# Nanobody substitutions against shikimate kinase

The target is shikimate kinase from Desulfuribacillus.

Target sequence: MAYNIYLVGMMGTGKTTIGKKLAEHLNRQFIDIDQYIVEEHGRSISDIFATNGEAYFRDLETDALRTISDKGETNPAVVATGGGAFERELNRKILMDSGKIVWLTTSIEEIVKRLNNDTTRPLLQTSEKKGKSQDSHNNELEQRITTLMASREHNYRLADIHVTTDNKSPEDIVEEITAKLPIKYNNLNG

Starting nanobody, numbered sequentially along the chain: DVQLVESGGGLVQPGGSLRLSCAYSGSFDRLINVDWYRQAPGKERELVAGIRATSDESADSTNYADSVKGRFTISRDSAKNTVYLQMNSLKPEDTAVYYCNAKVLESDYILDYWGQGTQVTVSS

All structures and binding effects described here are computed predictions, not measurements.

## Trial 1: E106Q/Y109G

Q: In the binder's CDR3, E106 rests against target F49, while Y109 hydrogen-bonds to target D34 and contacts I45, F49 and F57. How does E106Q/Y109G fare?

A: The calculation disfavors it, so the starting sequence remains the working design. No reliable binding arrangement emerges. Losing the tyrosine ring is a plausible cause, but the two substitutions cannot be separated.

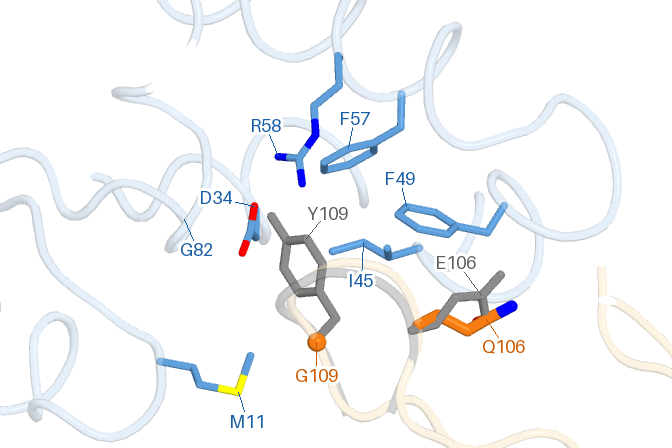
Y109G and E106Q laid onto the earlier pose, with old side chains gray, new ones orange, and target residues including D34, F49 and F57 blue. These views use one predicted model apiece and draw its polar contacts as dashes; some don't hold up in repeat predictions, and the text doesn't count them.

## Trial 2: S55G/D108N

Q: Binder S55, in CDR2, hydrogen-bonds to target E140. CDR3's D108 forms salt bridges with target R58 and R152 and hydrogen-bonds to the backbone of G83 and G84. What does S55G/D108N do?

A: The pair is disfavored, and its placement is uncertain. Neutralizing an aspartate held by arginines is probably costly, although S55G could contribute.

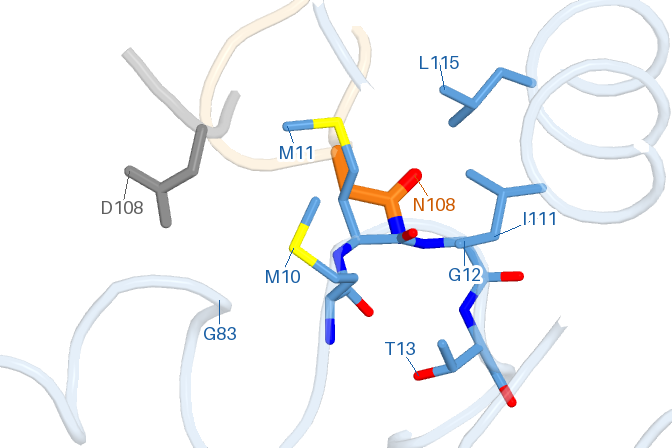
D108N laid onto the earlier pose, near target M11, G83 and L115.

## Trial 3: Y109K

Q: Binder Y109 offers a hydrogen bond to target D34 and a ring to I45, F49 and F57. What happens with lysine there?

A: Y109K is disfavored. Its contacts cannot be modelled reliably, so it is unclear why a positive charge near D34 fails to repay the loss of tyrosine in this sequence.

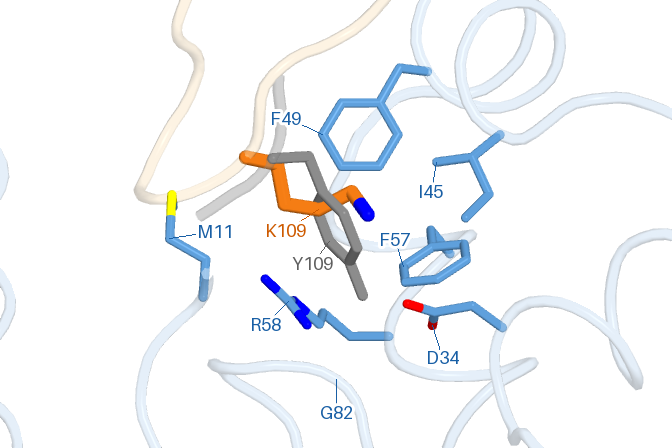
Y109K laid onto the earlier pose, among target D34, F49, F57 and R58.

## Trial 4: D112L

Q: D112, in CDR3, hydrogen-bonds through its backbone to target S46. Does changing its side chain to leucine matter?

A: It does: the calculation disfavors D112L and gives no dependable complex. Leucine could make the same backbone bond, so that contact does not explain the result.

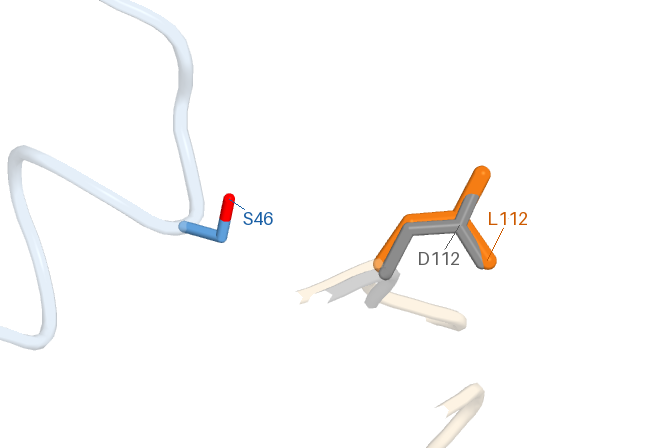
D112L beside target S46.

## Trial 5: S55E

Q: Binder S55 hydrogen-bonds to target E140 through both backbone and side chain. What follows from S55E?

A: The calculation is essentially indifferent, and the working design keeps serine. Repulsion between the glutamates might be expected, but the variant's placement is too uncertain to show whether they meet.

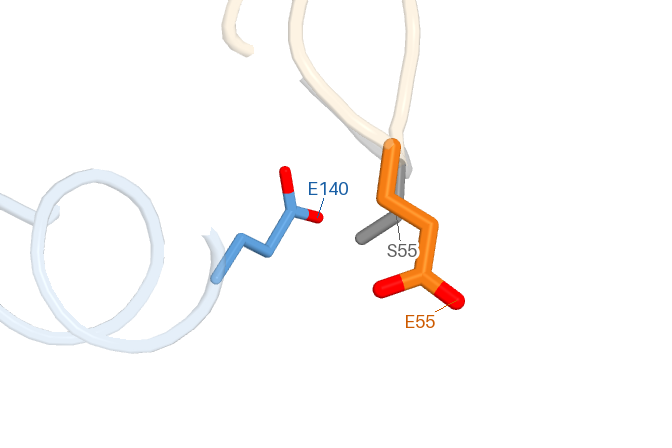
S55E beside target E140.

## Trial 6: R30Y

Q: R30, in CDR1, only grazes target E140. How does tyrosine compare?

A: R30Y is favored by the calculation and enters the working design. Y30 lies against target E140, L141 and R144, suggesting that the ring covers surface the arginine left unused, without bringing a positive charge near R144. Elsewhere, binder L105 trades contact with target R144 for I145, and binder K103 now sits near the like-charged target R121.

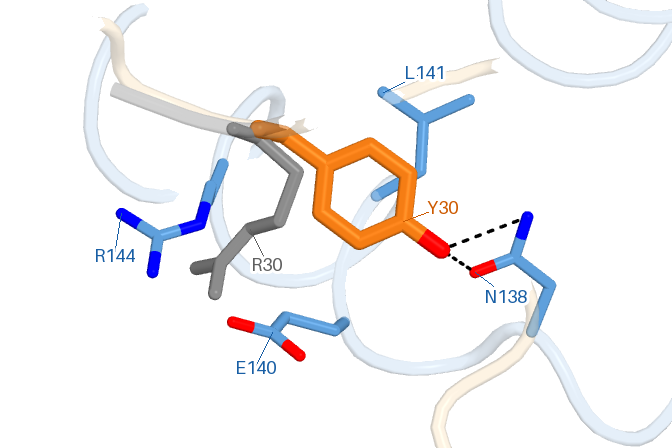
R30Y with target N138, E140, L141 and R144.

## Trial 7: L111A

Q: L111, in CDR3, nestles against target I45, S46 and F49. What is the effect of shortening it to alanine?

A: The calculation strongly disfavors L111A and cannot place the binder with confidence. A methyl group is probably too small to cover this largely hydrophobic patch.

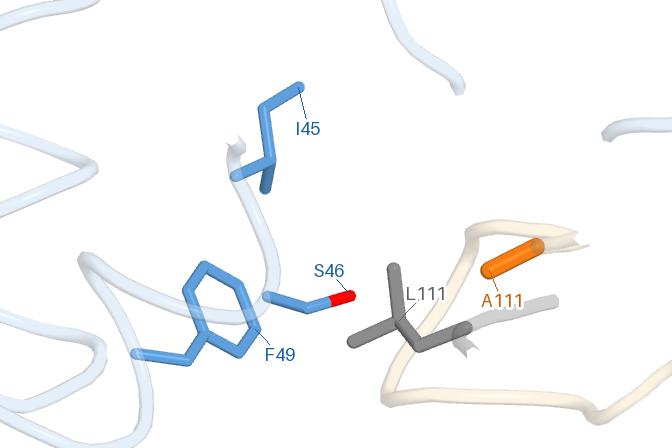
L111A with target I45, S46 and F49.

## Trial 8: E106D/Y109L

Q: Binder E106 touches target F49, and binder Y109 spans target D34, I45, F49 and F57. How is E106D/Y109L received?

A: It is disfavored. D106 still touches F49, and L109 keeps F49 and F57, but the contact with I45 and the hydrogen bond to D34 disappear. Binder Y37 and L47 also lose target R121, and binder I32 loses target T119. Leaving D34 without its polar partner may matter, though neither substitution is isolated.

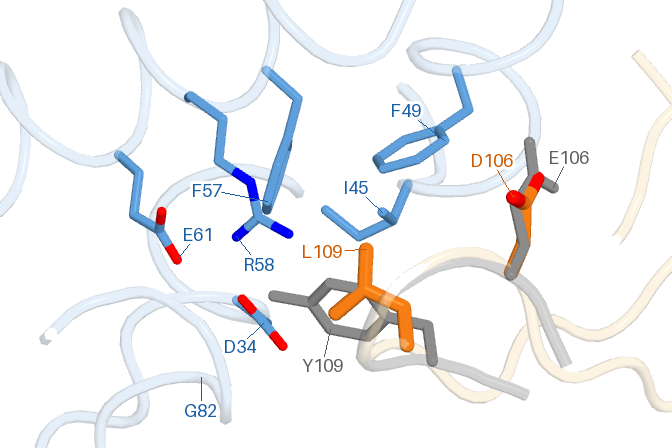
Y109L and E106D with target D34, I45, F49 and F57.

## Trial 9: Y109N

Q: Asparagine is polar but much shorter than binder Y109, which reaches target D34, I45, F49 and F57. Where does Y109N stand?

A: The calculation disfavors it. The binder shifts, and N109 hydrogen-bonds to target R58 in place of tyrosine's contacts. New interactions elsewhere, including a salt bridge from binder K103 to target D118, apparently do not make up for losing D34 and the aromatic neighbors.

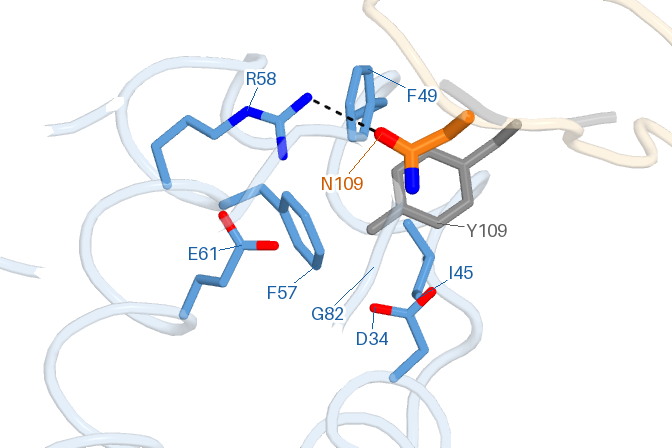
Y109N with target D34, F49, F57 and R58.

## Trial 10: Y109D

Q: What if aspartate replaces binder Y109, the hydrogen-bond partner of target D34 and neighbor of F49 and F57?

A: Y109D is strongly disfavored, with no trustworthy structure to inspect. It likely combines the loss of hydrophobic contact with repulsion from D34.

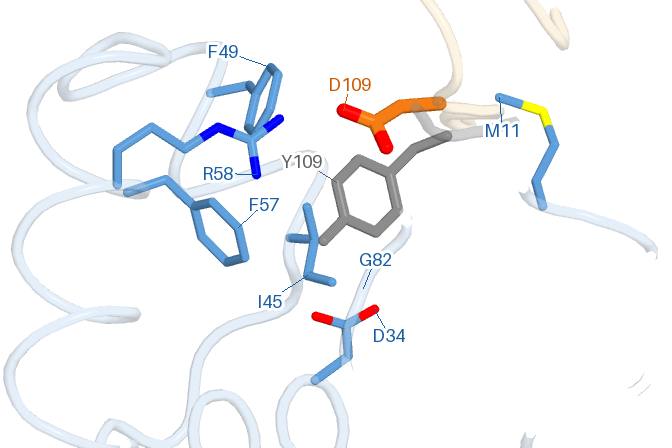
Y109D laid onto the earlier pose, among target D34, F49, F57 and R58.

## Trial 11: S55G

Q: In the working design, binder S55 now only brushes target E140. What does S55G do alone?

A: It is neither favored nor disfavored, and serine stays. G55 also brushes E140, and a salt bridge from binder D35 to target R121 is lost without evident cost. This points toward D108N as the liability in trial 2, although that trial lacked Y30.

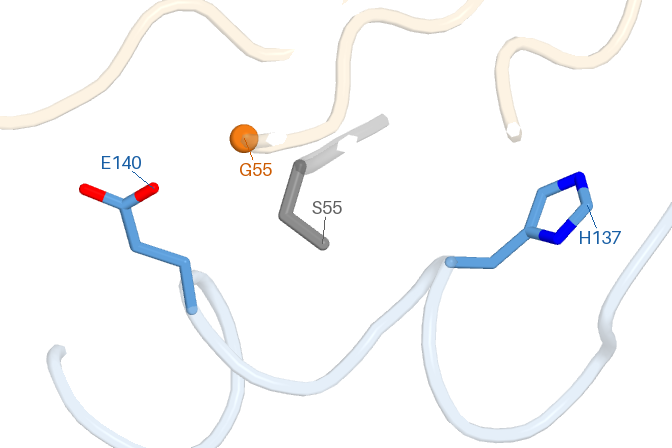
S55G with target H137 and E140.

## Trial 12: L111D

Q: Binder L111 covers target I45, S46 and F49. How does aspartate, similarly branched but charged, perform there?

A: The calculation disfavors it heavily and finds no reliable arrangement. Burying a carboxylate against nonpolar groups is expensive. Together with L111A, this suggests that the position needs hydrophobic bulk.

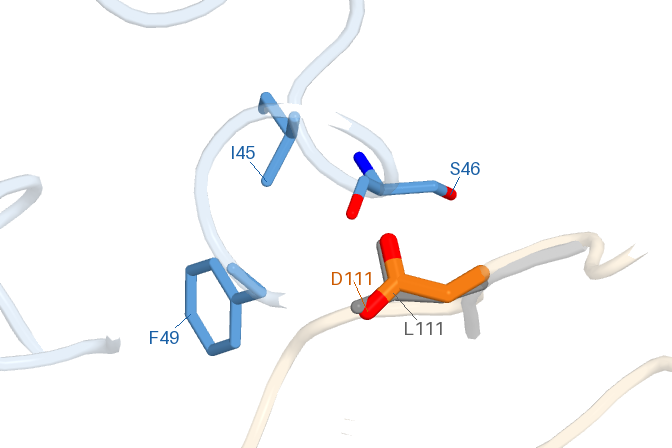
L111D laid onto the earlier pose, with target I45, S46 and F49.

## Trial 13: S55H

Q: Binder S55 makes only glancing contact with target E140. What comes of the larger histidine?

A: The calculation has no clear preference, so S55H is not carried forward. H55 lies against E140 and hydrogen-bonds to it, while binder I32 loses target T119. With glutamate and glycine also neutral, this position seems to contribute little, even when it makes extra contacts.

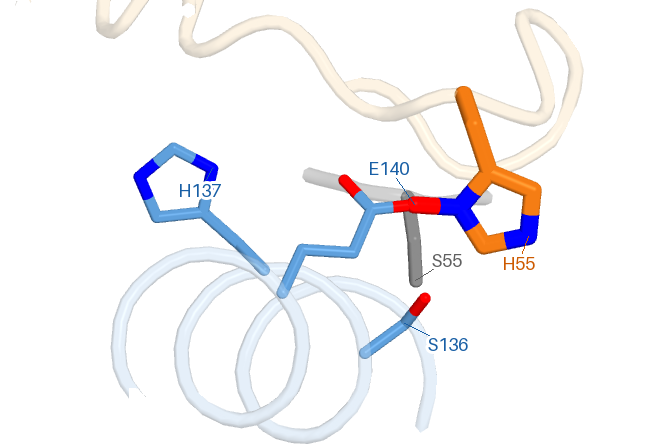
S55H with target S136, H137 and E140.

## Trial 14: S107G

Q: S107, in CDR3, hydrogen-bonds to target E54 and R58. How does S107G turn out?

A: It is disfavored, and the bound geometry is unresolved. Glycine removes the hydroxyl and may also loosen the loop, either of which could weaken predicted binding.

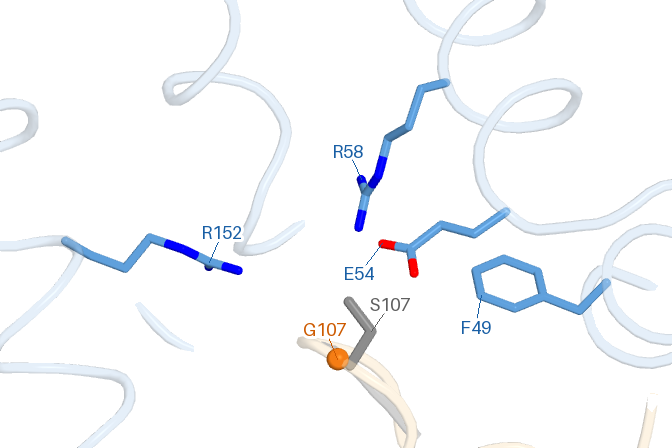
S107G with target F49, E54, R58 and R152.

## Trial 15: K103N/S107G

Q: CDR3's K103 sits near the positive charge of target R121, and binder S107 bonds to target E54 and R58. What is the result of K103N/S107G?

A: The calculation disfavors the pair. N103 has only slight contact with R121, which gains a salt bridge to binder D112. G107 loses serine's hydrogen bonds and merely skims target M11 and L148. Given trial 14, that loss probably outweighs any relief of repulsion.

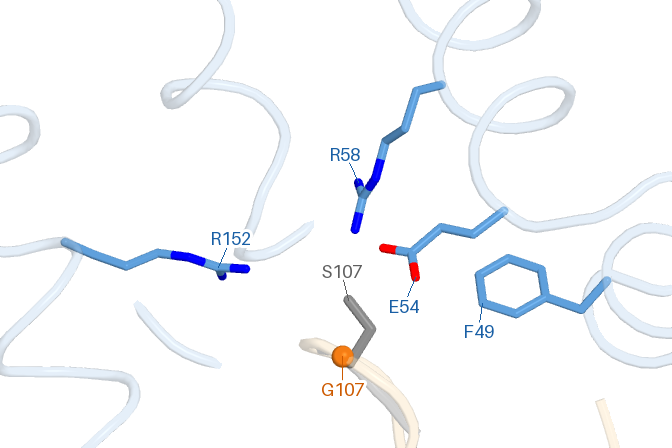
S107G, from K103N/S107G, with target F49, E54, R58 and R152.

## Trial 16: K103N/Y109K

Q: Binder K103 lies close to target R121, while binder Y109 engages target D34, I45, F49 and F57. What does K103N/Y109K yield?

A: This pair is favored, and both substitutions join Y30 in the working design. K109 forms a salt bridge with D34 and keeps contact with F57, although it lies near the like-charged target R58. N103 removes the positive charge beside R121.

Y109K alone was disfavored in trial 3, so its effect appears to depend on context, or to be outweighed by K103N. Both Y30 and N103 are new since then, and K103N has not been tried alone, so the credit cannot be divided.

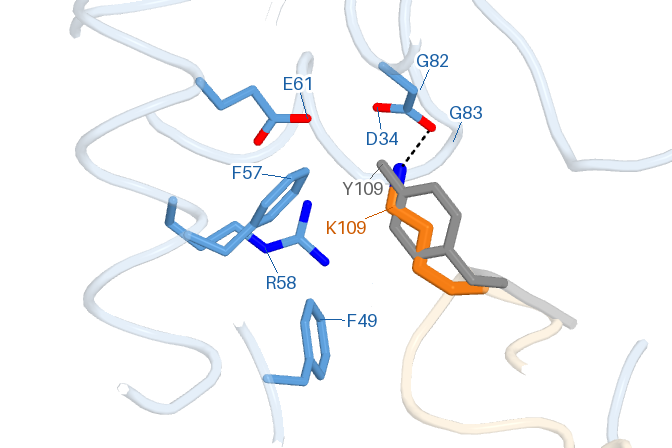
Y109K with target D34, F49, F57 and R58.

## Trial 17: E106W

Q: Binder E106 leans on target F49. What happens when it becomes tryptophan?

A: The calculation strongly favors E106W, which is carried forward. W106 contacts both F49 and A50 of the target, and a broad aromatic ring probably suits that nonpolar surface better than a carboxylate. Binder V2 takes over from D1 in resting against A50, binder R52 gains a hydrogen bond to target T120, and binder N103 meets target T119.

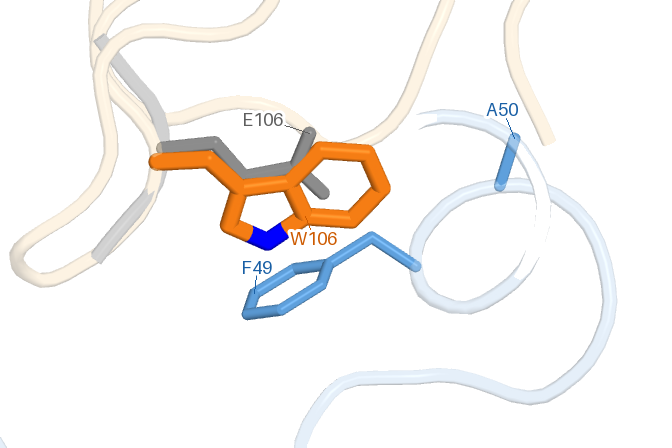
E106W with target F49 and A50.

## Trial 18: W106H

Q: Binder W106 lies across target F49 and A50. How does another aromatic residue, histidine, compare?

A: W106H is strongly disfavored. H106 retains F49 but no longer reaches A50, and binder V2 and R52 lose their new contacts. Its smaller, more polar ring seems unable to cover the same surface.

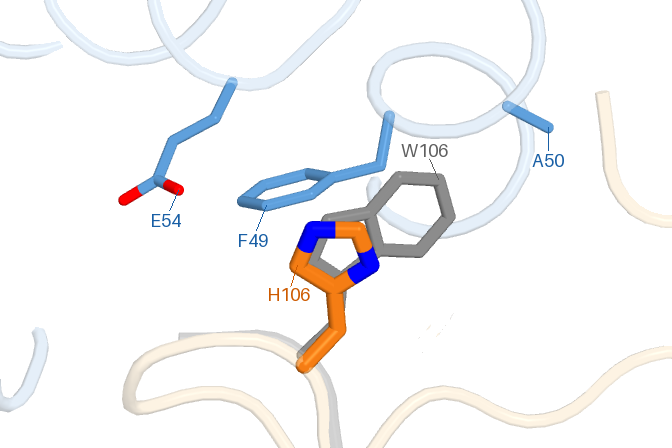
W106H with target F49, A50 and E54.

## The final design

The best design overall carries R30Y/K103N/E106W/Y109K. The calculation strongly favors it over the start and models its interface with confidence.

Final sequence: DVQLVESGGGLVQPGGSLRLSCAYSGSFDYLINVDWYRQAPGKERELVAGIRATSDESADSTNYADSVKGRFTISRDSAKNTVYLQMNSLKPEDTAVYYCNANVLWSDKILDYWGQGTQVTVSS

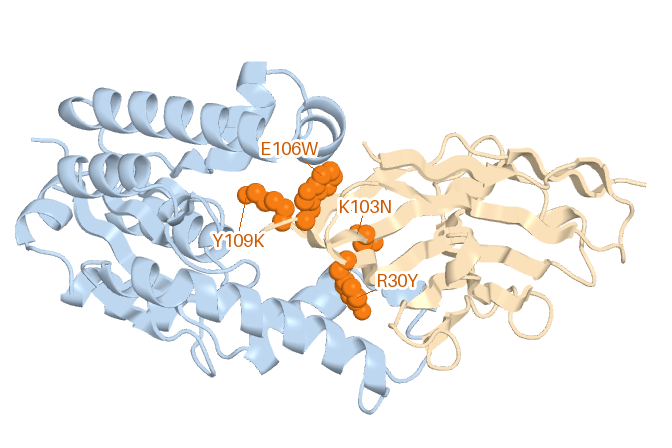
The whole final complex, with the target pale blue, the binder pale orange, and side chains that differ from the start as orange spheres.

## What this target wants from a binder

The predictions favor a CDR3 that covers the target's nonpolar patch at I45, F49 and A50, with tryptophan at binder position 106 and leucine at 111. In CDR1, they favor tyrosine over arginine at 30, against target E140, L141 and R144.

Beside the nonpolar patch, they favor matched polar groups. Binder S107 hydrogen-bonds to target E54, R58 and R152, and binder D108 pairs with those arginines, although its value is inferred from a double substitution. Binder position 109 does best with a long side chain that reaches target D34 while touching F57: tyrosine, or lysine in the company of Y30 and N103.

The predictions argue against alanine or aspartate at binder position 111, histidine in place of W106, glycine at 107, short side chains at 109 (especially aspartate), and leucine at 112. Binder position 55 tolerates every single substitution tried, but none brings a predicted gain.